# A nanobody against a helical face of HigB

The binder covers a helical surface near the N terminus of its target, the mRNA interferase HigB from Chitinophagaceae. Hydrophobic side chains form a patch there, bordered by charged and polar ones. Every structure and binding outcome below is computed, not measured.

Target: MRVISRGPIVDFGTKHPPAVIPLNDWYNKILQATCSNFSELKEVYRTCDYIGDDRYVFNIGGNNYRLVAIIKFKNRCLYVRGVLTHTEYDAHNKNGTLITM

Starting nanobody: QVQLVESGGGSVQAGGSLRLSCAASGTTSRIALYGWFRQAPGKEREGVAALLVKDGSAYYADSVKGRFTVSLDNAKNTVYLQMNSLKPEDTALYYCAAPELTPNGYLNFLDFAYWGQGTQVTVSA

Computed backbone of the complex, before any changes:
Amino acid sequence: MRVISRGPIVDFGTKHPPAVIPLNDWYNKILQATCSNFSELKEVYRTCDYIGDDRYVFNIGGNNYRLVAIIKFKNRCLYVRGVLTHTEYDAHNKNGTLITM
Amino acid sequence: QVQLVESGGGSVQAGGSLRLSCAASGTTSRIALYGWFRQAPGKEREGVAALLVKDGSAYYADSVKGRFTVSLDNAKNTVYLQMNSLKPEDTALYYCAAPELTPNGYLNFLDFAYWGQGTQVTVSA
């Protein structure tokens, strides 16, 4: 799949060097993925979940980080909405703001 | 330009140890991070360890944490991967890699710019 907004990923890894390798691993898996739906995506990256409105969350580096994206499977495009620490993700989830990312 | 050359691969029995080296040459002052990757036959390449040059802080994949140690000799521009308590599942081609540090100070780590040719590690049961 195409990853449209790489900037947030690079910015996050620059600020959080321990995320660099896990984000690189995620990125390469997604680039080579030819998924048509969520079930096929879970086969490529098992620690992902659907959160509504075409939005998906990926666990990065175990439980340390989360990547939120919009995925348009028909277009094979993934739009990065943000990369978060576990604490930042929990705050969004508690406030119900994940869907507005 | 940066060149990376790995060495120290070989065959060892389970429970054994190996030390990999990655010698860096060229414009090494522009390397801010070294990564170790591995690829086993029929598997995707995976990140194993990383070292931040600035302060020597390290990252380890869960599968190697507590068994592998990454270190840097700045005087020699050489990164080491000490691999202890080796298991058959550690069998892979091991690569040293470095991302480009952009003029803006960002690590371009989604496309590691510099790769070594790899060194084979084989662990027998």
């Amino acid at each position: 799949m195409r990853v449209i907004s790489r900037g947030p990923i690079v910015d996050f890894g620059t600020k959080h060097p321990p995320a660099v390798i896990p984000l690189n691993d995620w990125y390469n898996k997604i680039l080579q993925a030819t998924c048509s739906n969520f079930s096929e995506l879970k086969e490529v990256y098992r620690t992902c979940d659907y959160i509504g409105d075409d939005r998906y969350v990926f666990n990065i580096g175990g439980n340390n980080y989360r990547l939120v994206a919009i995925i348009k499977f028909k277009n094979r495009c993934l739009y990065v909405r943000g990369v978060l620490t576990h604490t930042e993700y929990d705050a969004h989830n508690k406030n119900g703001t994940l869907i507005t990312m | 330009q940066v060149q990376l050359v790995e060495s120290g691969g070989g065959s060892v029995q389970a429970g054994g140890s190996l030390r990999l080296s990655c010698a860096a040459s060229g414009t090494t002052s522009r390397i801010a991070l070294y990564g170790w990757f591995r690829q086993a036959p029929g598997k995707e390449r995976e990140g194993v360890a990383a070292l931040l040059v600035k302060d020597g802080s390290a990252y380890y994949a869960d599968s190697v944490k507590g068994r592998f140690t990454v270190s840097l000799d700045n005087a020699k521009n050489t990164v080491y991967l000490q691999m202890n308590s080796l298991k058959p599942e550690d069998t892979a081609l091991y690569y040293c890699a470095a991302p480009e540090l952009t003029p803006n100070g960002y690590l371009n780590f989604l496309d590691f710019a510099y790769w070594g040719q790899g060194t084979q590690v084989t662990v027998s049961a």

Numbering is sequential along each chain, not an antibody scheme. Initially, the binder's CDR3 loop lies across target R6, I9, V10, T14 and their neighbours, while CDR2 meets target P17 and I21. Each step mutates the parent, the best design so far.

## Step 1

Under L to P at position 52, Y to H at position 59 and D to S at position 111, predicted binding is worse. Binder H59 settles against target P17 and P18, but S111 leaves target R6 and binder G47 loses its backbone hydrogen bond to target D25. Proline keeps the P17 contact, though it may strain CDR2.

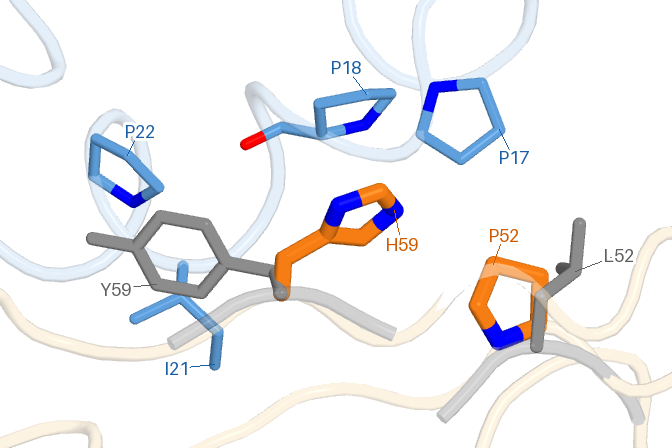
Mutations to H59 and P52, old side chains gray and new orange, with target P17, P18 and I21 in blue. The close-ups each come from a single predicted structure, whose polar contacts are dashed; the discussion ignores those that don't recur across predictions.

## Step 2

With F to E at position 109, L to N at position 110 and D to E at position 111, predicted affinity is far lower than the parent's. No reliable complex emerges. Binder F109 and L110 cover target I9 and V10 in the parent, and polar replacements probably suit that greasy patch poorly.

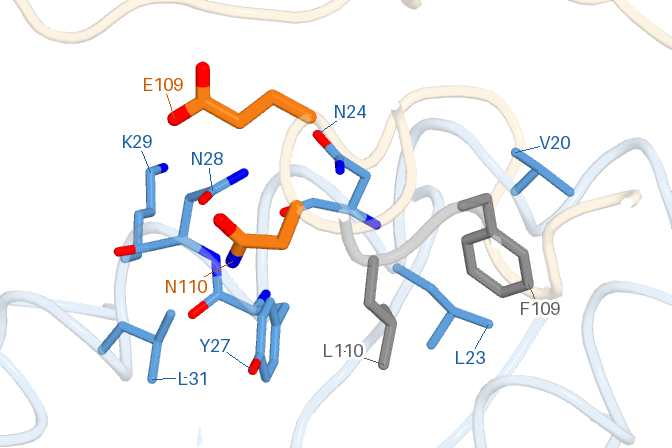
Mutations to E109 and N110, overlaid on the parent's pose, with target L23, N24 and Y27.

## Step 3

If the binder takes on T to N at position 102, Y to R at position 106 and D to E at position 111, its engagement is expected to stay about the same. Binder R106 and E111 form salt bridges with target D11 and R6 respectively. Binder L107 loses its backbone hydrogen bond to target T14, perhaps offsetting them. The parent stays.

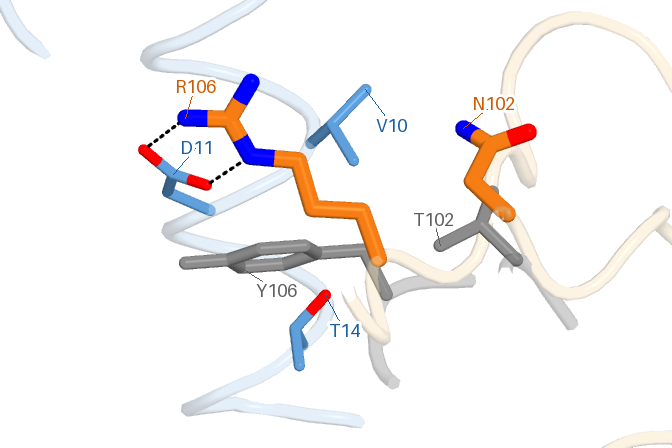
Mutations to R106 and N102, with target V10, D11 and T14.

## Step 4

Y to G at position 59, F to N at position 109 and L to V at position 110 bring a large predicted loss in complex formation. The binder's placement becomes uncertain. Smaller residues at 109 and 110 plausibly leave the target's hydrophobic patch poorly covered.

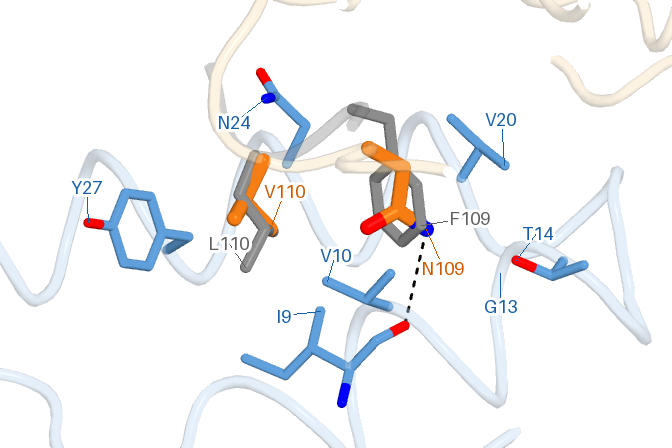
Mutations to N109 and V110, with target I9, V10 and V20.

## Step 5

Under G to M at position 35, F to Y at position 109 and L to Y at position 110, modelled binding is worse. Binder M35 reaches target I21, and Y109 hydrogen-bonds to the target backbone at I9 and G13. However, Y109 loses target L23, Y110 loses target I9, and binder L107 no longer bonds to target T14. The added contacts apparently cannot replace the original fit.

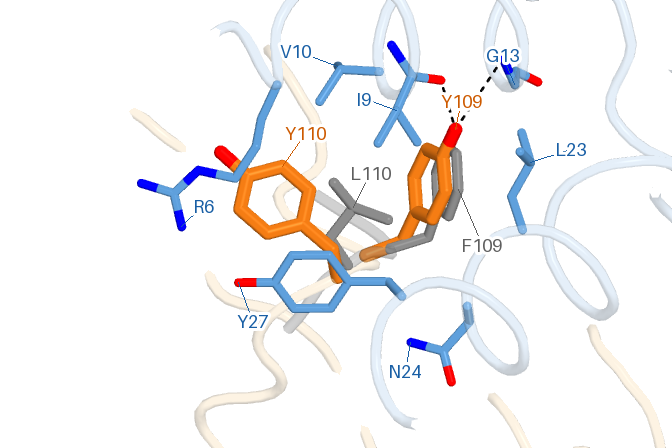
Mutations to Y109 and Y110, with target I9, G13 and Y27.

## Step 6

With Y to R at position 106, L to F at position 107 and D to E at position 111, computed affinity is higher, and this variant becomes the parent. Binder R106 pairs with target D11, while E111, longer than aspartate, bridges to target R6 and hydrogen-bonds to target Y27. Binder F107 only grazes the surface. Complementary charges may help, but the same pairs bring no net gain in step 3.

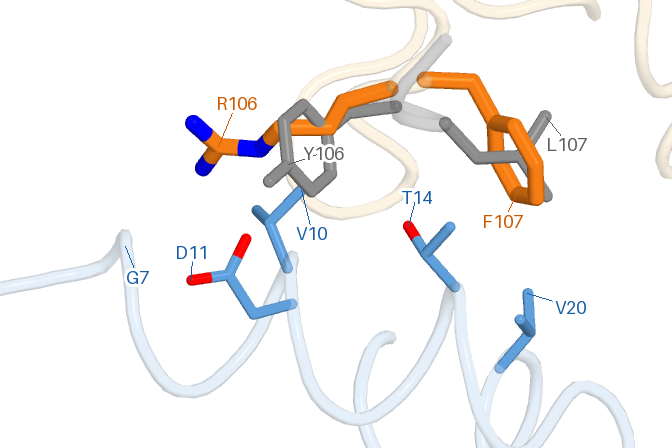
Mutations to R106 and F107, with target V10, D11 and T14.

## Step 7

If the binder takes on L to I at position 33, N to H at position 108 and L to Y at position 110, its engagement is expected to be severely impaired. No dependable arrangement is found. Of the replaced residues, only L110 sits firmly on the target, so tyrosine's bulk there is a plausible cause.

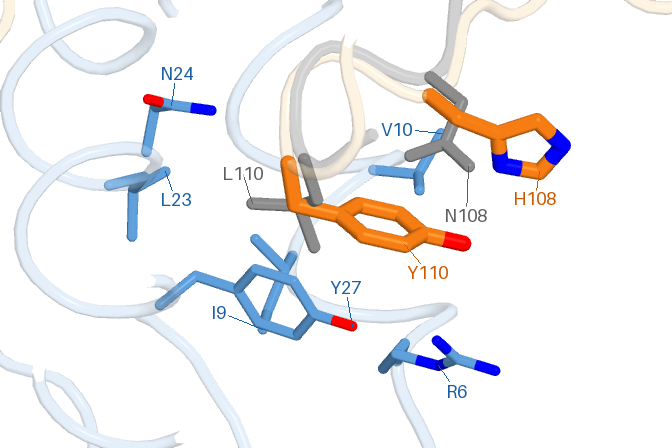
Mutations to Y110 and H108, with target R6, I9 and Y27.

## Step 8

A to G at position 58, P to A at position 99 and F to L at position 107 yield a predicted gain in complex formation, and all carry forward. The restored binder L107 rests against target T14 and recovers its backbone hydrogen bond. Binder G58 and A99 make no lasting contact, so any contribution from them is presumably indirect.

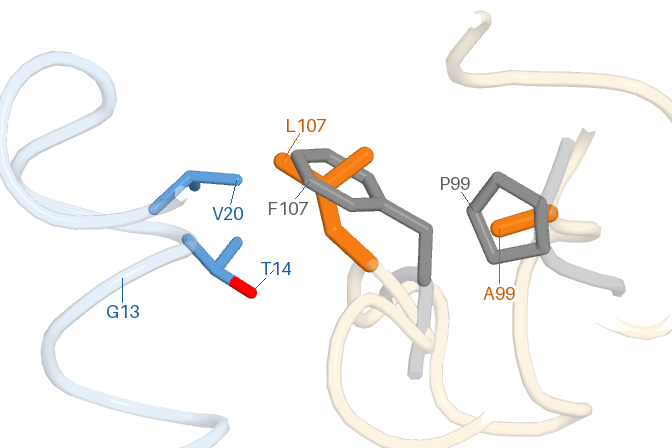
Mutations to L107 and A99, with target G13, T14 and V20.

## Step 9

Under L to H at position 52, R to N at position 106 and F to Y at position 112, predicted binding is worse. Binder H52 leaves target P17, and the short, neutral N106 gives up the salt bridge to target D11. The binder shifts, with Y112 now on target V20, and binder G47 loses its bond to target D25.

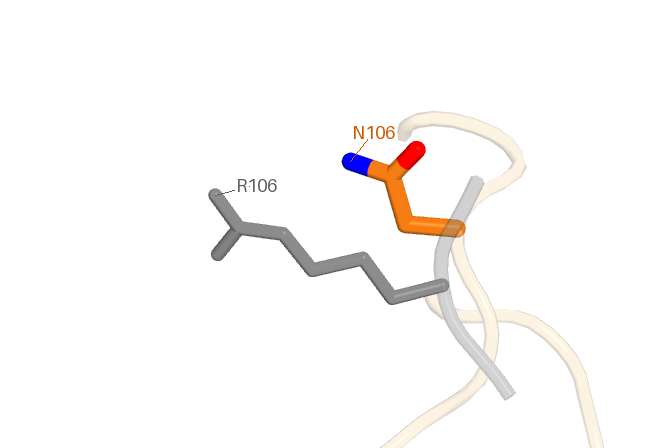
The mutation to N106, with the parent overlaid on the variant's pose.

## Step 10

With L to W at position 52, Y to F at position 59 and E to S at position 111, modelled affinity is much lower. Binder F59 preserves tyrosine's packing. Likelier causes are W52 losing touch with target P17 and uncharged S111 forfeiting the salt bridge to target R6.

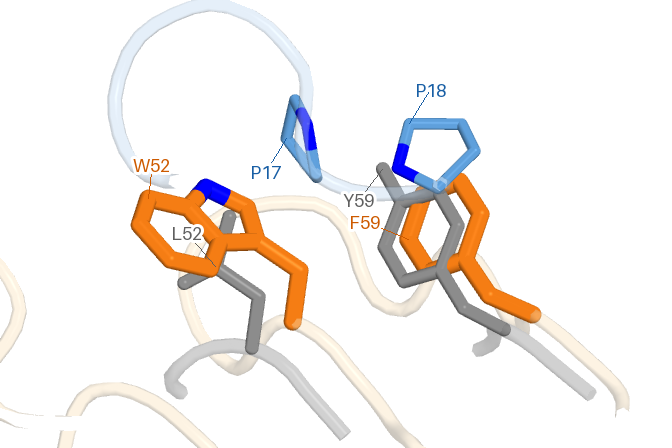
Mutations to F59 and W52, with target P17 and P18.

## Step 11

If the binder takes on F to T at position 109, L to M at position 110 and F to W at position 112, engagement is predicted to suffer greatly. Binder T109 touches only target V20, M110 loses target V10, and W112 merely skims the surface. Threonine seems too small to replace the phenyl ring.

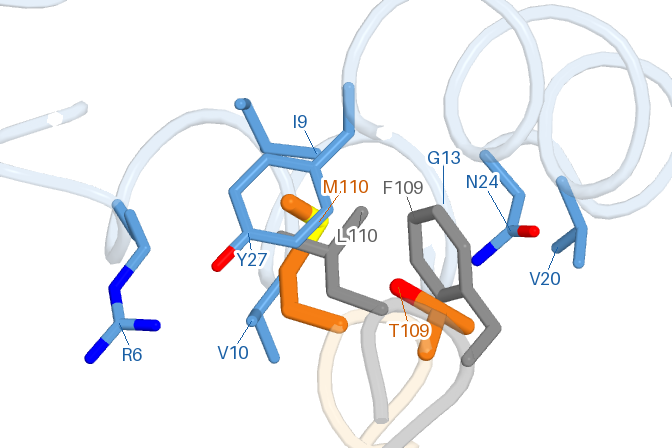
Mutations to T109 and M110, with target I9, V10 and V20.

## Step 12

For G to Q at position 105, F to N at position 109 and L to S at position 110, the computed consequence is a large loss in complex formation. The binder cannot be placed reliably. As in step 2, polar residues replace the hydrophobic pair that probably anchors CDR3.

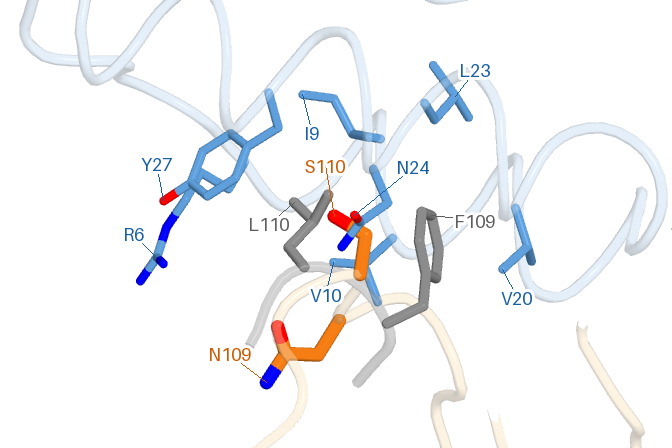
Mutations to N109 and S110, overlaid on the parent's pose, with target I9, V10 and Y27.

## Step 13

Under L to M at position 52, E to W at position 111 and F to N at position 112, predicted binding is far worse. Binder M52 retains target P17, while N112 drops a faint contact with target N24. Binder W111 lies against target R6 but cannot pair with its charge, which may be the main cost.

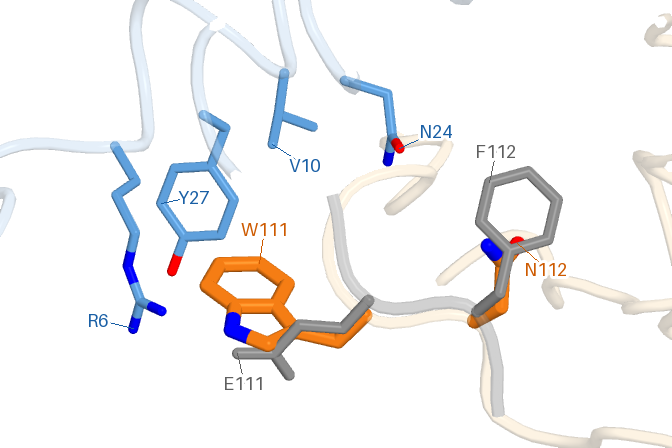
Mutations to W111 and N112, with target R6 and N24.

## Step 14

With A to I at position 50, L to D at position 110 and E to W at position 111, computed affinity is far lower. Binder I50 adds contact with target V20. Binder D110 takes over the salt bridge to target R6, W111 moves onto the hydrophobic patch, and F109 loses target I9. This rearrangement of CDR3 probably outweighs the new packing.

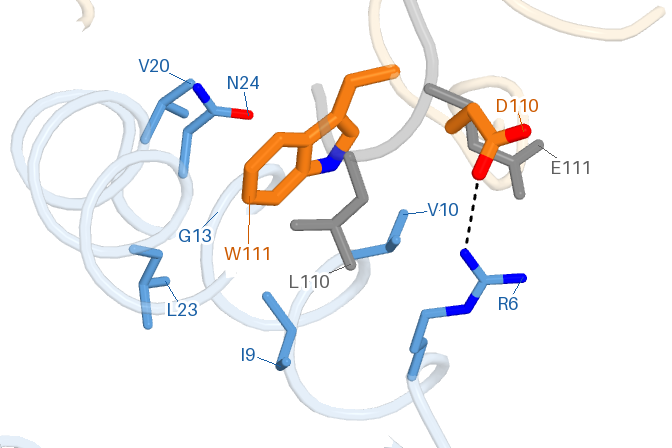
Mutations to W111 and D110, with the parent overlaid on the variant's pose, near target R6, I9 and V20.

## Step 15

If the binder takes on L to M at position 52, R to Q at position 106 and F to S at position 109, engagement is expected to weaken sharply. Binder M52 only brushes target P17, and Q106 reduces the salt bridge with target D11 to a hydrogen bond. Binder S109 keeps its backbone bond to target N24 but sheds most of the packing, suggesting that the ring itself matters.

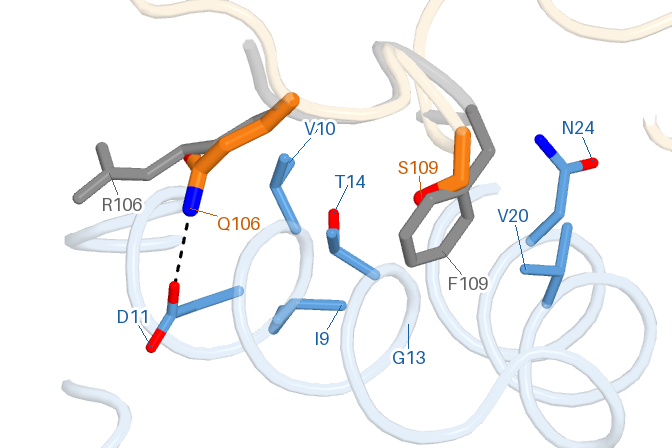
Mutations to S109 and Q106, with target D11, V20 and N24.

## Step 16

F to I at position 109, L to W at position 110 and E to L at position 111 produce a large predicted loss in complex formation. No trustworthy pose results. All the replacements are hydrophobic, so altered shape or the missing charge opposite target R6 may be responsible.

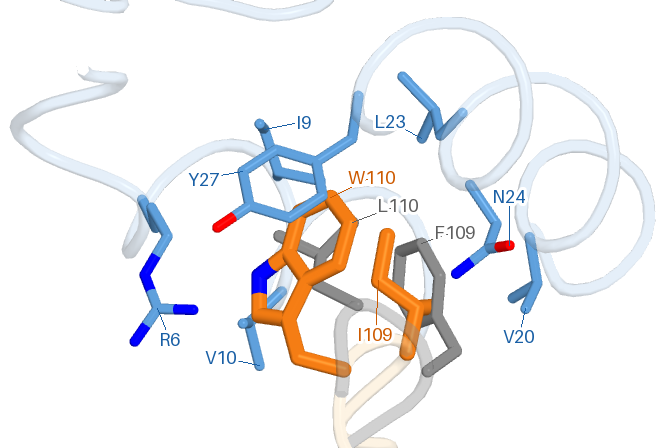
Mutations to W110 and I109, with target I9, V10 and L23.

## Step 17

Under Y to R at position 59, L to F at position 107 and L to Y at position 110, modelled binding is much worse. The complex is too uncertain for contacts to explain this. Tyrosine at 110 also accompanies the losses in steps 5 and 7, hinting that leucine fits better.

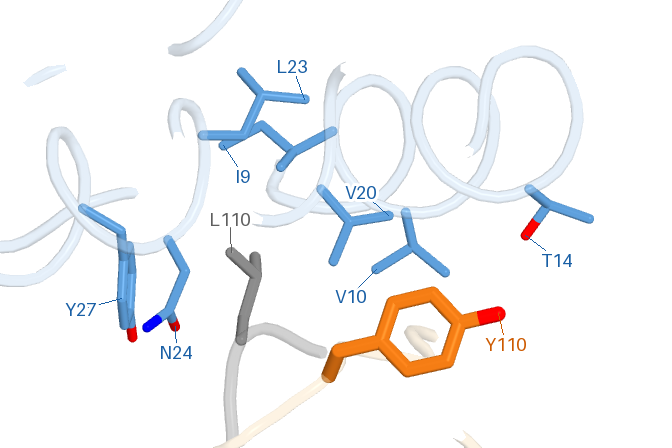
The mutation to Y110, with target I9, V10 and Y27.

## Step 18

With K to R at position 54, T to N at position 102 and F to W at position 112, predicted affinity is lower. Binder W112 gains a hydrogen bond to target N24, while R54 and N102 make no persistent contact. The contacts do not explain the decline.

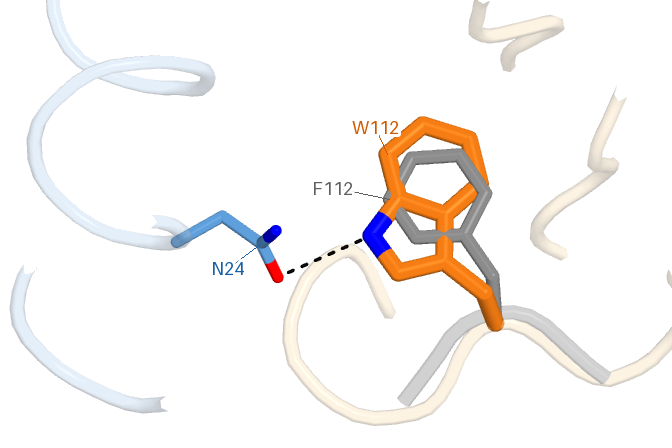
The mutation to W112, with target N24.

## Step 19

If the binder takes on R to S at position 30, A to V at position 50 and N to R at position 104, engagement is expected to improve, and all are kept. Binder V50 holds target I21, as alanine does, and also reaches target V20. That added hydrophobic packing may explain the gain, though S30 and R104, both off the interface, could act indirectly.

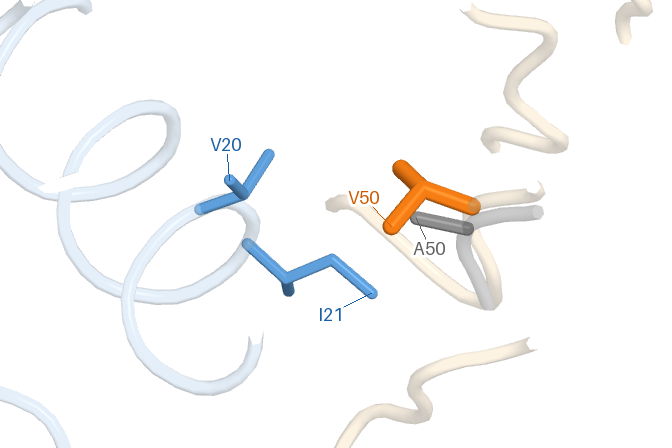
The mutation to V50, with target V20 and I21.

## The resulting design

The best design comes from step 19 and is predicted to bind far better than the start, with a confidently modelled interface. It carries R106 and E111 from step 6, G58 and A99 from step 8, and S30, V50 and R104 from step 19.

Final nanobody: QVQLVESGGGSVQAGGSLRLSCAASGTTSSIALYGWFRQAPGKEREGVAVLLVKDGSGYYADSVKGRFTVSLDNAKNTVYLQMNSLKPEDTALYYCAAAELTPRGRLNFLEFAYWGQGTQVTVSA

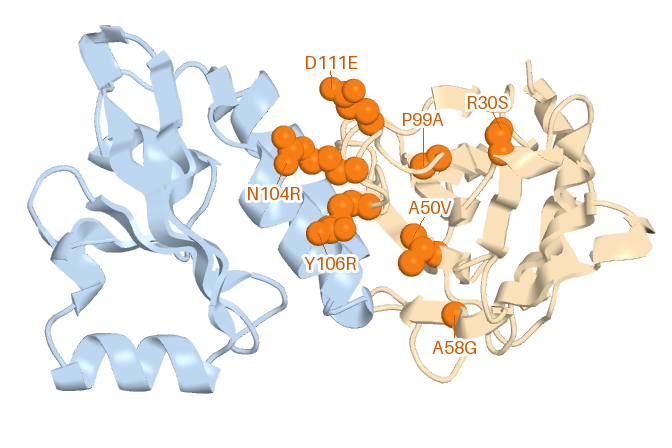
The final complex, target pale blue and binder pale orange, with side chains that differ from the start as orange spheres.

## What this target wants

The predictions favor a closely fitted hydrophobic centre: binder F109 across target I9, V10, G13, V20 and L23, and binder L110 against target R6, I9, V10 and Y27. Around it, they favor complementary charges, with arginine at 106 facing target D11 and glutamate at 111 facing target R6, alongside leucine at 107 on target T14.

In CDR2, the favored design places a small hydrophobic residue at 50 on target V20 and I21, leucine at 52 on target P17, and a ring at 59 over target P17 and P18. Backbone hydrogen bonds link binder G47, L107 and F109 to target D25, T14 and N24 respectively.

The predictions disfavor polar, smaller or bulkier replacements at 109 and 110, removing the charge at 106 or 111, and replacing L52 or F112. Because mutations always come in groups, each of these preferences is an inference, best supported at 109 and 110.